The binder covers a largely helical surface of a DUF1798 domain-containing protein from Bacillaceae, where aromatic and aliphatic side chains lie beside charged and polar ones. All structures and binding effects described here are predicted by computation, not measured in a laboratory.

Target sequence: MSNLYKKTTELIADINEAFHIYKTETKARETEADFYTEVKPFADRIHFRVQEWEPLAREWVITNKPKYLYPIQIKTAAENIGYLGVYVFQKNMKDKRITEMVKSVLYVLNQMKEQMSSDEE

Starting minibinder, 69 residues: SVERLLELVKRNPEEAARRALEAYEEKIREARGRGDTRRARTLARKRRILAENPPDPYAVANFVVGLAD

Backbone model:
Amino acid sequence: MSNLYKKTTELIADINEAFHIYKTETKARETEADFYTEVKPFADRIHFRVQEWEPLAREWVITNKPKYLYPIQIKTAAENIGYLGVYVFQKNMKDKRITEMVKSVLYVLNQMKEQMSSDEE
Amino acid sequence: SVERLLELVKRNPEEAARRALEAYEEKIREARGRGDTRRARTLARKRRILAENPPDPYAVANFVVGLAD
Repeated sequence: MSNLYKKTTELIADINEAFHIYKTETKARETEADFYTEVKPFADRIHFRVQEWEPLAREWVITNKPKYLYPIQIKTAAENIGYLGVYVFQKNMKDKRITEMVKSVLYVLNQMKEQMSSDEE
Repeated sequence: SVERLLELVKRNPEEAARRALEAYEEKIREARGRGDTRRARTLARKRRILAENPPDPYAVANFVVGLAD
């Protein structure tokens, strides 16, 4: 498996983890998550991983020209992944907004994963 | 609004942080004026953490969303 394929798979897992935190922990909390011990460590890890992923993903899209994937979508996905790392800890965030962001990001990541697999010939 | 401030974070996180700090100060004054000590303490902690950190876009966004009750 390619390095980009592995990093894309890791980010899918990270987004699913973030959404799980939102649905099961954030909504049930009586007090807000601690910025230094909960929010920042999680957000920084995701930010680091997306920073490694984004240039590789952008290059792959430019080179391979996969269907339905353009460089602007990579940029937008990377930004959304970064913001999700903090938004999923916010009790007052609207469920619809979080769900739409997660769906949008996962669409891009899964499309890349599927098309990387189908381009093996 | 919180939405407009989140848009500003993407373009100018330093200015967004400055405006967020001002908004926290106002909300703290309002909570103290109502005698809402718990809310005032929570807001003051958020303002302090925002002020202590460099205006990183994700940290600023976290505290901009925190302005919405």

The binder's fourth helix lies against target residues including Phe35, Tyr83, Val86 and Tyr87, while its third meets Glu32, Asp34, Phe35 and Tyr36. Each candidate mutates the current lead, the best binder so far, which is initially the starting design.

## Candidate 1

Problem: Binder Glu3 forms a salt bridge with target Arg97, and binder Ile49 rests against target Phe35 and Tyr36. How does p.Glu3Arg with p.Ile49Met compare with the current lead in predicted affinity?

Solution: It matches closely, so the lead stands. Arg3 faces a like charge, and Met49 keeps only Tyr36. Gains elsewhere, including a salt bridge from binder Asp56 to target Lys40, may compensate.

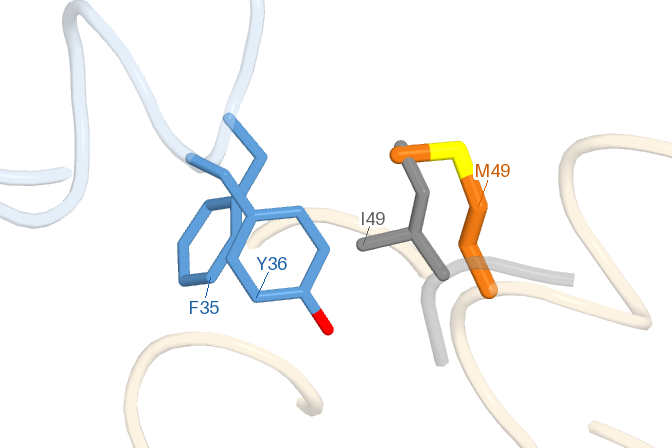
Mutation p.Ile49Met near target Phe35 and Tyr36, with the old side chain gray, the new one orange and target residues blue. Dashes in these pictures mark polar contacts in a single prediction; some don't hold up in repeat predictions, and the text doesn't count them.

## Candidate 2

Problem: Binder Ala44 has no stable target contact, while Ala61, in helix 4, sits against target Tyr83. Do p.Ala44Glu and p.Ala61Pro together weaken or strengthen the modelled grip?

Solution: They weaken it greatly, leaving no reliable binding arrangement. Proline probably distorts helix 4, although its effect is not isolated.

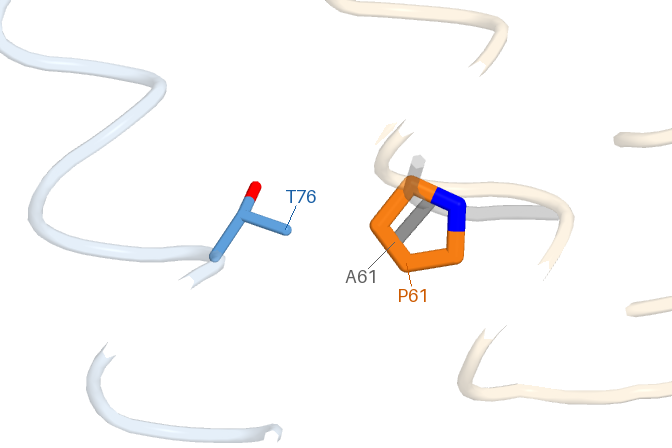
Mutation p.Ala61Pro near target Thr76, with the old binder overlaid on the new pose.

## Candidate 3

Problem: Binder Lys10, in helix 1, lies against target Tyr83, and binder Arg45, in helix 3, pairs with target Asp34. Would p.Lys10Tyr with p.Arg45Asn be expected to give a better binder?

Solution: No, a far worse one is predicted, and its placement becomes uncertain. Losing either original interaction could contribute.

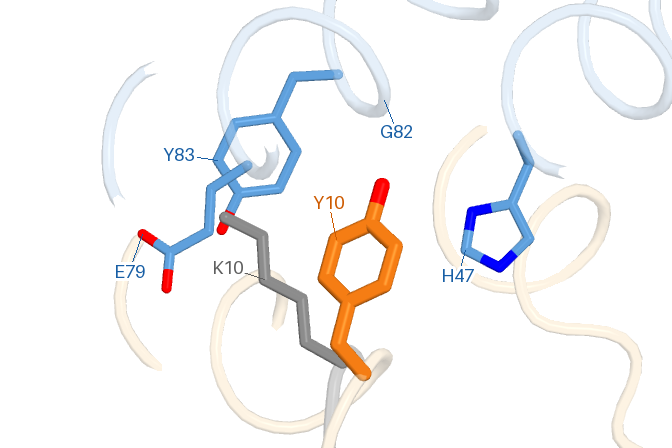
Mutation p.Lys10Tyr near target His47, Glu79, Gly82 and Tyr83, with the old binder overlaid on the new pose.

## Candidate 4

Problem: Binder loop residue Asn53 hydrogen-bonds to target Tyr36. Is the p.Asn53Tyr variant predicted to be tighter or looser than the current lead?

Solution: Neither; computed affinity is about the same. Tyr53 leans on target Phe35, Tyr36 and Lys40, perhaps offsetting the hydrogen bonds to Tyr36 lost from binder positions 52 and 53.

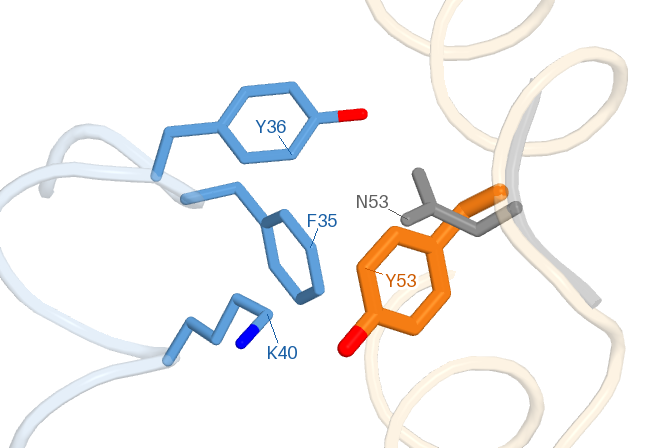
Mutation p.Asn53Tyr near target Phe35, Tyr36 and Lys40.

## Candidate 5

Problem: Binder Glu52, in helix 3, hydrogen-bonds to target Tyr36. How does p.Glu52Pro change predicted binding?

Solution: It erodes it severely. Pro52 makes no lasting contact, and binder Asn53 also loses its bond to Tyr36, despite gains elsewhere. Candidate 4 tolerates losing these bonds, so backbone strain or the lack of replacement packing on Tyr36 may be responsible.

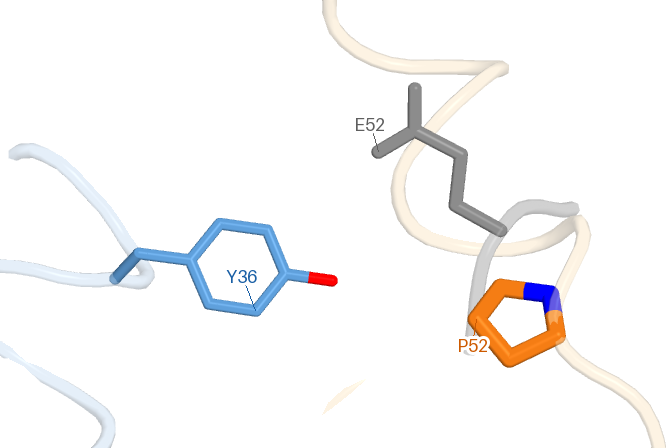
Mutation p.Glu52Pro near target Tyr36.

## Candidate 6

Problem: Binder Arg45 pairs with target Asp34, and binder Asn53 bonds to target Tyr36. How does p.Arg45His with p.Asn53Arg compare with the current lead in computed affinity?

Solution: It falls far short. Arg53 still bonds to Tyr36 and lies against it, but His45 disengages, binder Ile49 leaves target Phe35, and binder Glu52 loses its hydrogen bond. These losses may add up, and neither mutation can be singled out.

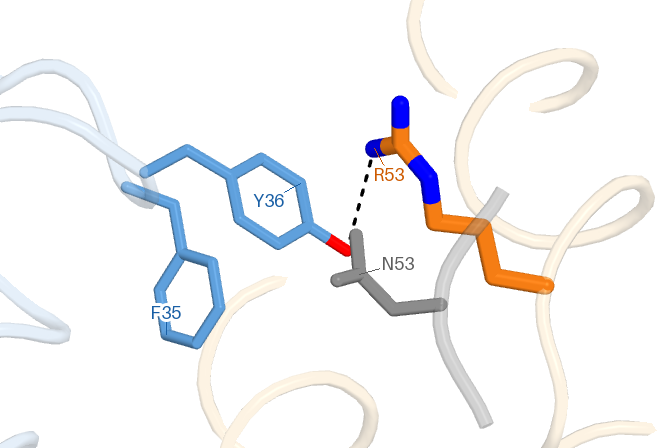
Mutation p.Asn53Arg near target Phe35 and Tyr36.

## Candidate 7

Problem: Binder Ala68, at the end of helix 4, only grazes target Asn92. Does p.Ala68Glu weaken or strengthen the predicted grip?

Solution: Neither; it is essentially unchanged. Glu68 makes the same marginal contact, suggesting that this edge has room for a charge but little use for it.

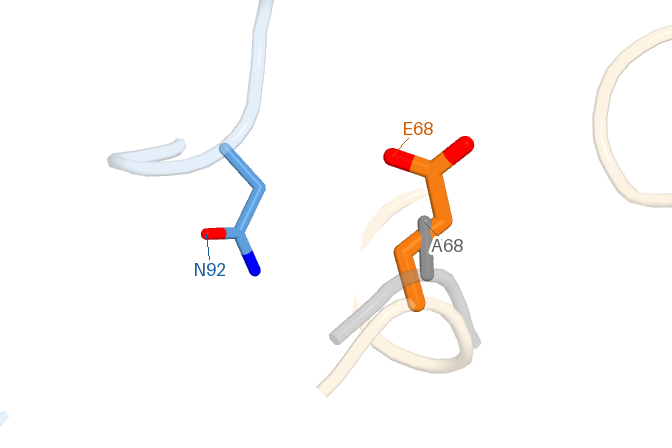
Mutation p.Ala68Glu near target Asn92.

## Candidate 8

Problem: The methyl group of binder Ala61 meets target Tyr83. Would p.Ala61Tyr be expected to give a better binder?

Solution: No, predicted binding is far worse, with no dependable docking position. A bulky ring probably cannot fit where helix 4 approaches the target so closely.

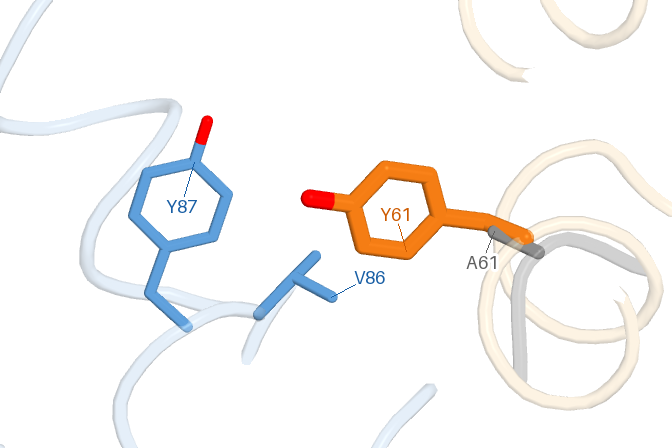
Mutation p.Ala61Tyr near target Val86 and Tyr87, with the old binder overlaid on the new pose.

## Candidate 9

Problem: Binder Lys10 rests on target Tyr83. Is the p.Lys10Leu variant modelled as tighter or looser than the current lead?

Solution: Much looser, and the complex is no longer well defined. Together with candidate 3, this suggests that lysine's flexible reach or charge suits the site in a way that leucine and tyrosine do not.

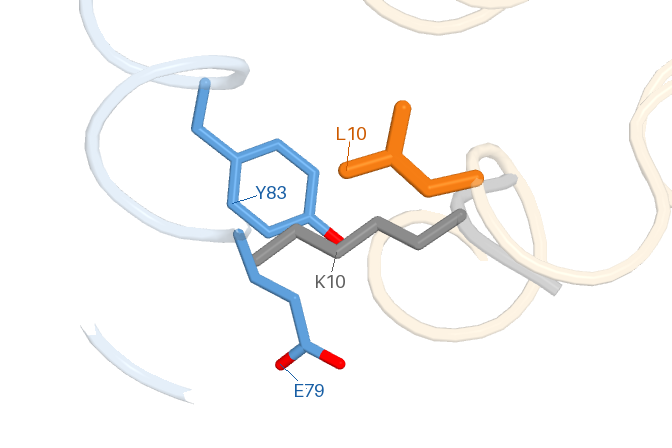
Mutation p.Lys10Leu near target Glu79 and Tyr83, with the old binder overlaid on the new pose.

## Candidate 10

Problem: Binder Ala61 contacts target Tyr83, and binder Ala68 brushes target Asn92. How do p.Ala61Gly and p.Ala68Pro together change computed binding?

Solution: They erode it sharply, and the binder cannot be placed reliably. Glycine removes the packing methyl group, and both new residues tend to destabilize helices, so either could be responsible.

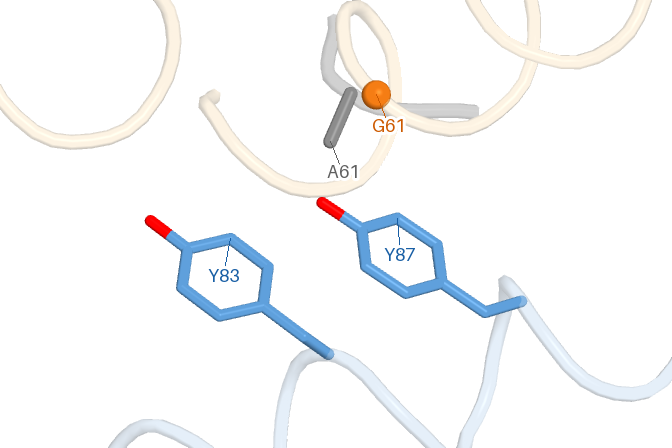
Mutation p.Ala61Gly near target Tyr83 and Tyr87.

## Candidate 11

Problem: Binder Lys46, in helix 3, forms a salt bridge with target Glu32, while binder loop residue Asp56 has no regular target partner. How does p.Lys46Arg with p.Asp56Trp compare with the current lead in predicted affinity?

Solution: It outperforms the lead, and both mutations are carried forward. Arg46 keeps the bridge and adds packing against Glu32, which binder Arg45 now also pairs with. Binder Asn53 settles against target Tyr36, while binder Ala59 eases off target Phe35. Arginine's broad charged group may suit Glu32, but an indirect effect of Trp56, which makes no lasting contact, cannot be excluded.

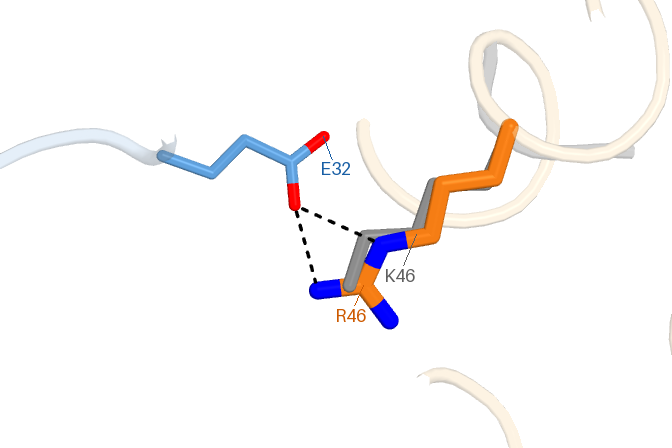
Mutation p.Lys46Arg near target Glu32.

## Candidate 12

Problem: Binder Glu22, in helix 2, has no persistent target contact. Does p.Glu22Ala weaken or strengthen the modelled grip?

Solution: Neither, so it is not kept. Ala22 also lies away from the target, which probably explains the tolerance. Binder Asn53 loses its packing against target Tyr36 at no evident cost.

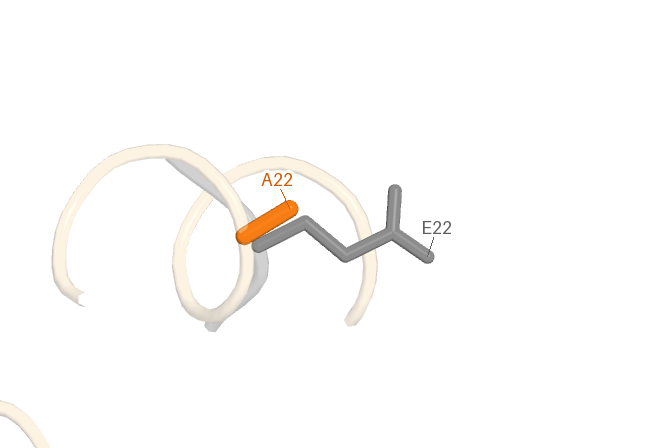
Mutation p.Glu22Ala, with no target residue close enough to draw.

## Candidate 13

Problem: Binder Asn62, in helix 4, touches target Phe35 and Val86 and hydrogen-bonds to Gln90. Would p.Asn62Tyr be expected to give a better binder?

Solution: Yes, a better one is predicted, and it becomes the current lead. Tyr62 contacts target Phe35, Val39, Val86, Phe89 and Gln90, with a backbone hydrogen bond to Gln90. Binder Ala61 also reaches target Tyr87, though binder Asn53 loses its packing. The ring probably fills a hydrophobic hollow that asparagine leaves partly empty.

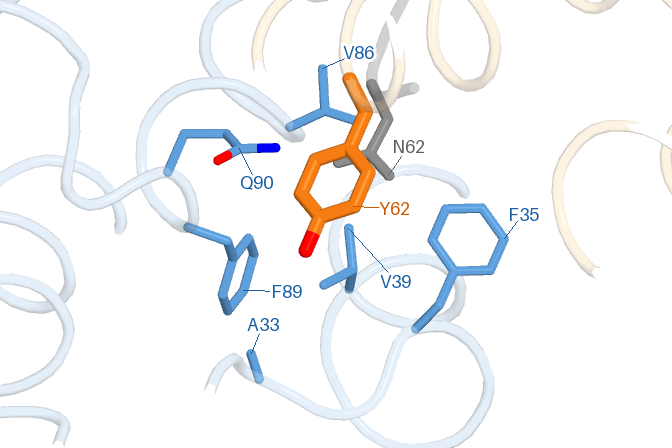
Mutation p.Asn62Tyr near target Ala33, Phe35, Val39, Val86, Phe89 and Gln90.

## Candidate 14

Problem: Binder Leu6, in helix 1, skims target Tyr87 and Arg97, and the binder's terminal Asp69 sits near the like charge of target Glu32. Is p.Leu6Ile with p.Asp69Asn predicted to be tighter or looser?

Solution: Neither, and the lead stands. Ile6 grazes Tyr87, Asn69 lightly meets target Glu32 and Asn92, and binder Tyr62 loses target Phe89. Repulsion at a probably mobile chain end may cost little.

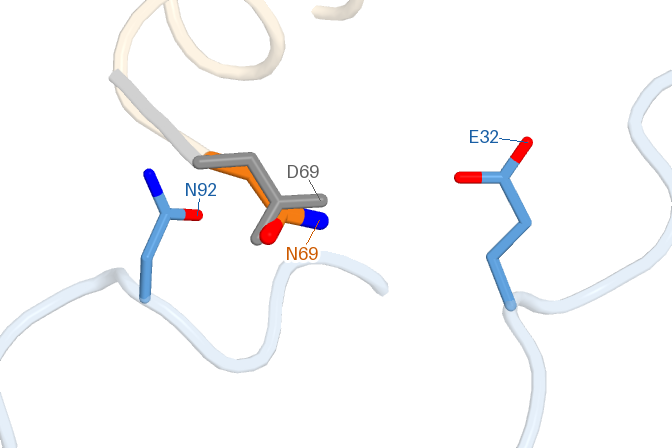
Mutation p.Asp69Asn near target Glu32 and Asn92.

## Candidate 15

Problem: Binder Arg45 forms a salt bridge with target Glu32. How does p.Arg45Tyr change predicted binding?

Solution: It leaves it about the same and is not kept. Tyr45 only brushes target Asp34, and binder Tyr62 loses target Phe89. Binder Arg46 may be enough to hold Glu32.

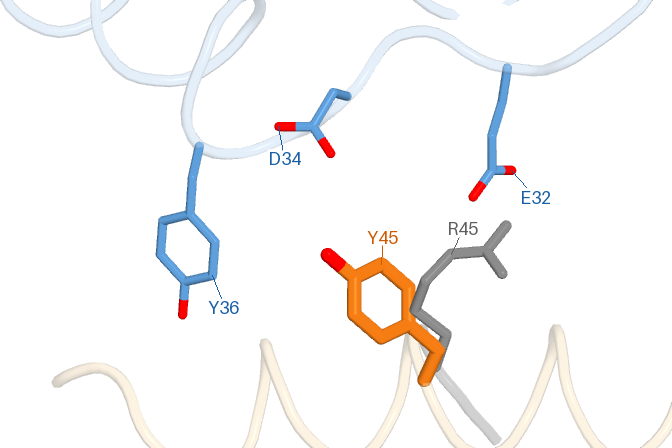
Mutation p.Arg45Tyr near target Glu32, Asp34 and Tyr36.

## Candidate 16

Problem: Binder Arg46 also pairs with target Glu32. How does p.Arg46Asn compare with the current lead in computed affinity?

Solution: It matches closely, leaving the lead in place. Asn46 hydrogen-bonds to Glu32, binder Arg45 switches to target Asp34, and binder Ala68 gains a backbone hydrogen bond with target Asn92. This polar network seems able to rearrange.

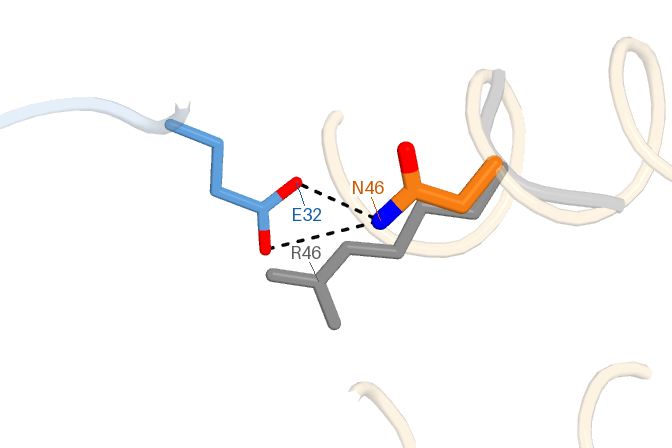
Mutation p.Arg46Asn near target Glu32.

## Candidate 17

Problem: Binder Ala59, in helix 4, makes only glancing contact with target Phe35. Does p.Ala59Ile weaken or strengthen the predicted grip?

Solution: It strengthens it and is carried forward. Ile59 still only grazes Phe35, so its own contacts do not explain the gain. Binder Tyr58 trades target Gly82 and Tyr83 for Ala43 and a hydrogen bond to Asp44, while binder Tyr62 loses target Phe89. The benefit may come from reseating Tyr58.

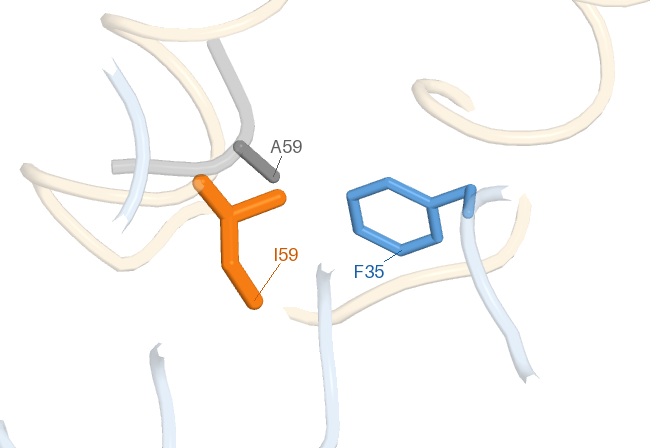
Mutation p.Ala59Ile near target Phe35.

## Candidate 18

Problem: Binder Arg45 and Arg46 form salt bridges with target Glu32. Is p.Arg45Val with p.Arg46Gly modelled as tighter or looser than the current lead?

Solution: Looser, so the lead stands. Neither new residue holds a target contact. Since candidates 15 and 16 tolerate single replacements, the acidic patch probably needs a partner from at least one position, though glycine may also destabilize helix 3.

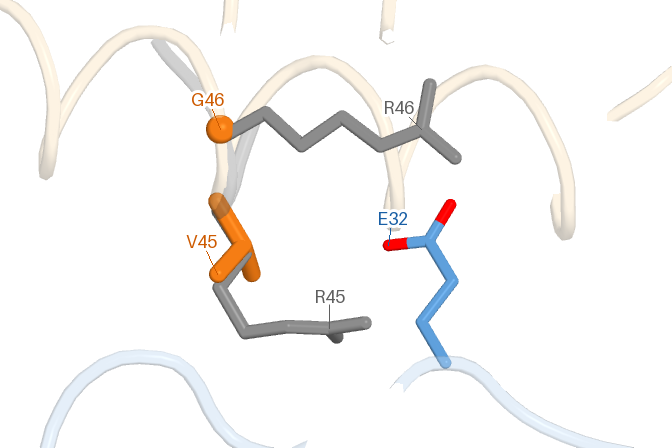
Mutations p.Arg45Val and p.Arg46Gly near target Glu32.

## What the predictions favor

The best design carries p.Lys46Arg, p.Asp56Trp, p.Ala59Ile and p.Asn62Tyr, and is predicted to bind far better than the start, with a confidently modelled interface.

Final sequence: SVERLLELVKRNPEEAARRALEAYEEKIREARGRGDTRRARTLARRRRILAENPPWPYIVAYFVVGLAD

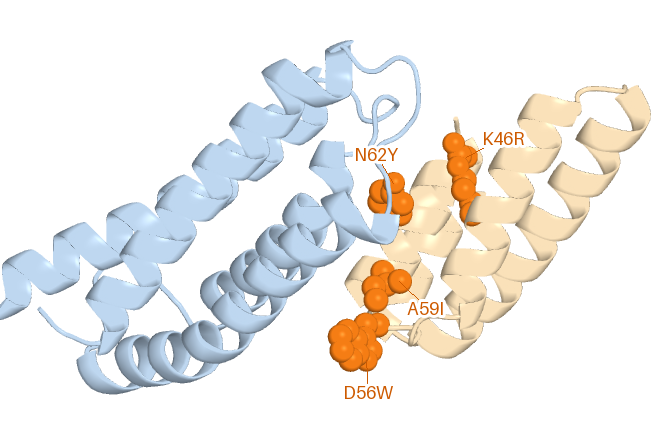
The whole final complex, with the target pale blue, the binder pale orange and side chains that differ from the start as orange spheres.

The predictions favor a binder whose helix 4 fits closely against the target's hydrophobic face. That means tyrosine at binder position 62, among target Phe35, Val39 and Val86, and a small alanine at 61, against target Tyr83 and Tyr87. Isoleucine is preferred to alanine at 59, apparently for indirect reasons. Binder Tyr58, Phe63 and Val65 complete this surface, although no candidate tests them.

Around this core, the predictions favor keeping binder Lys10 against target Tyr83, a hydrophobic residue at binder position 49, and hydrogen bonding or aromatic packing from positions 52 and 53 to target Tyr36. They also favor arginine in at least one of binder positions 45 and 46, facing target Glu32 or Asp34.

The changes they disfavor are bulk at binder position 61, leucine at 10, and removing the arginines at 45 and 46 together. Every candidate that puts proline or glycine into a contacting helix is also predicted to bind worse, although only p.Glu52Pro tests this alone.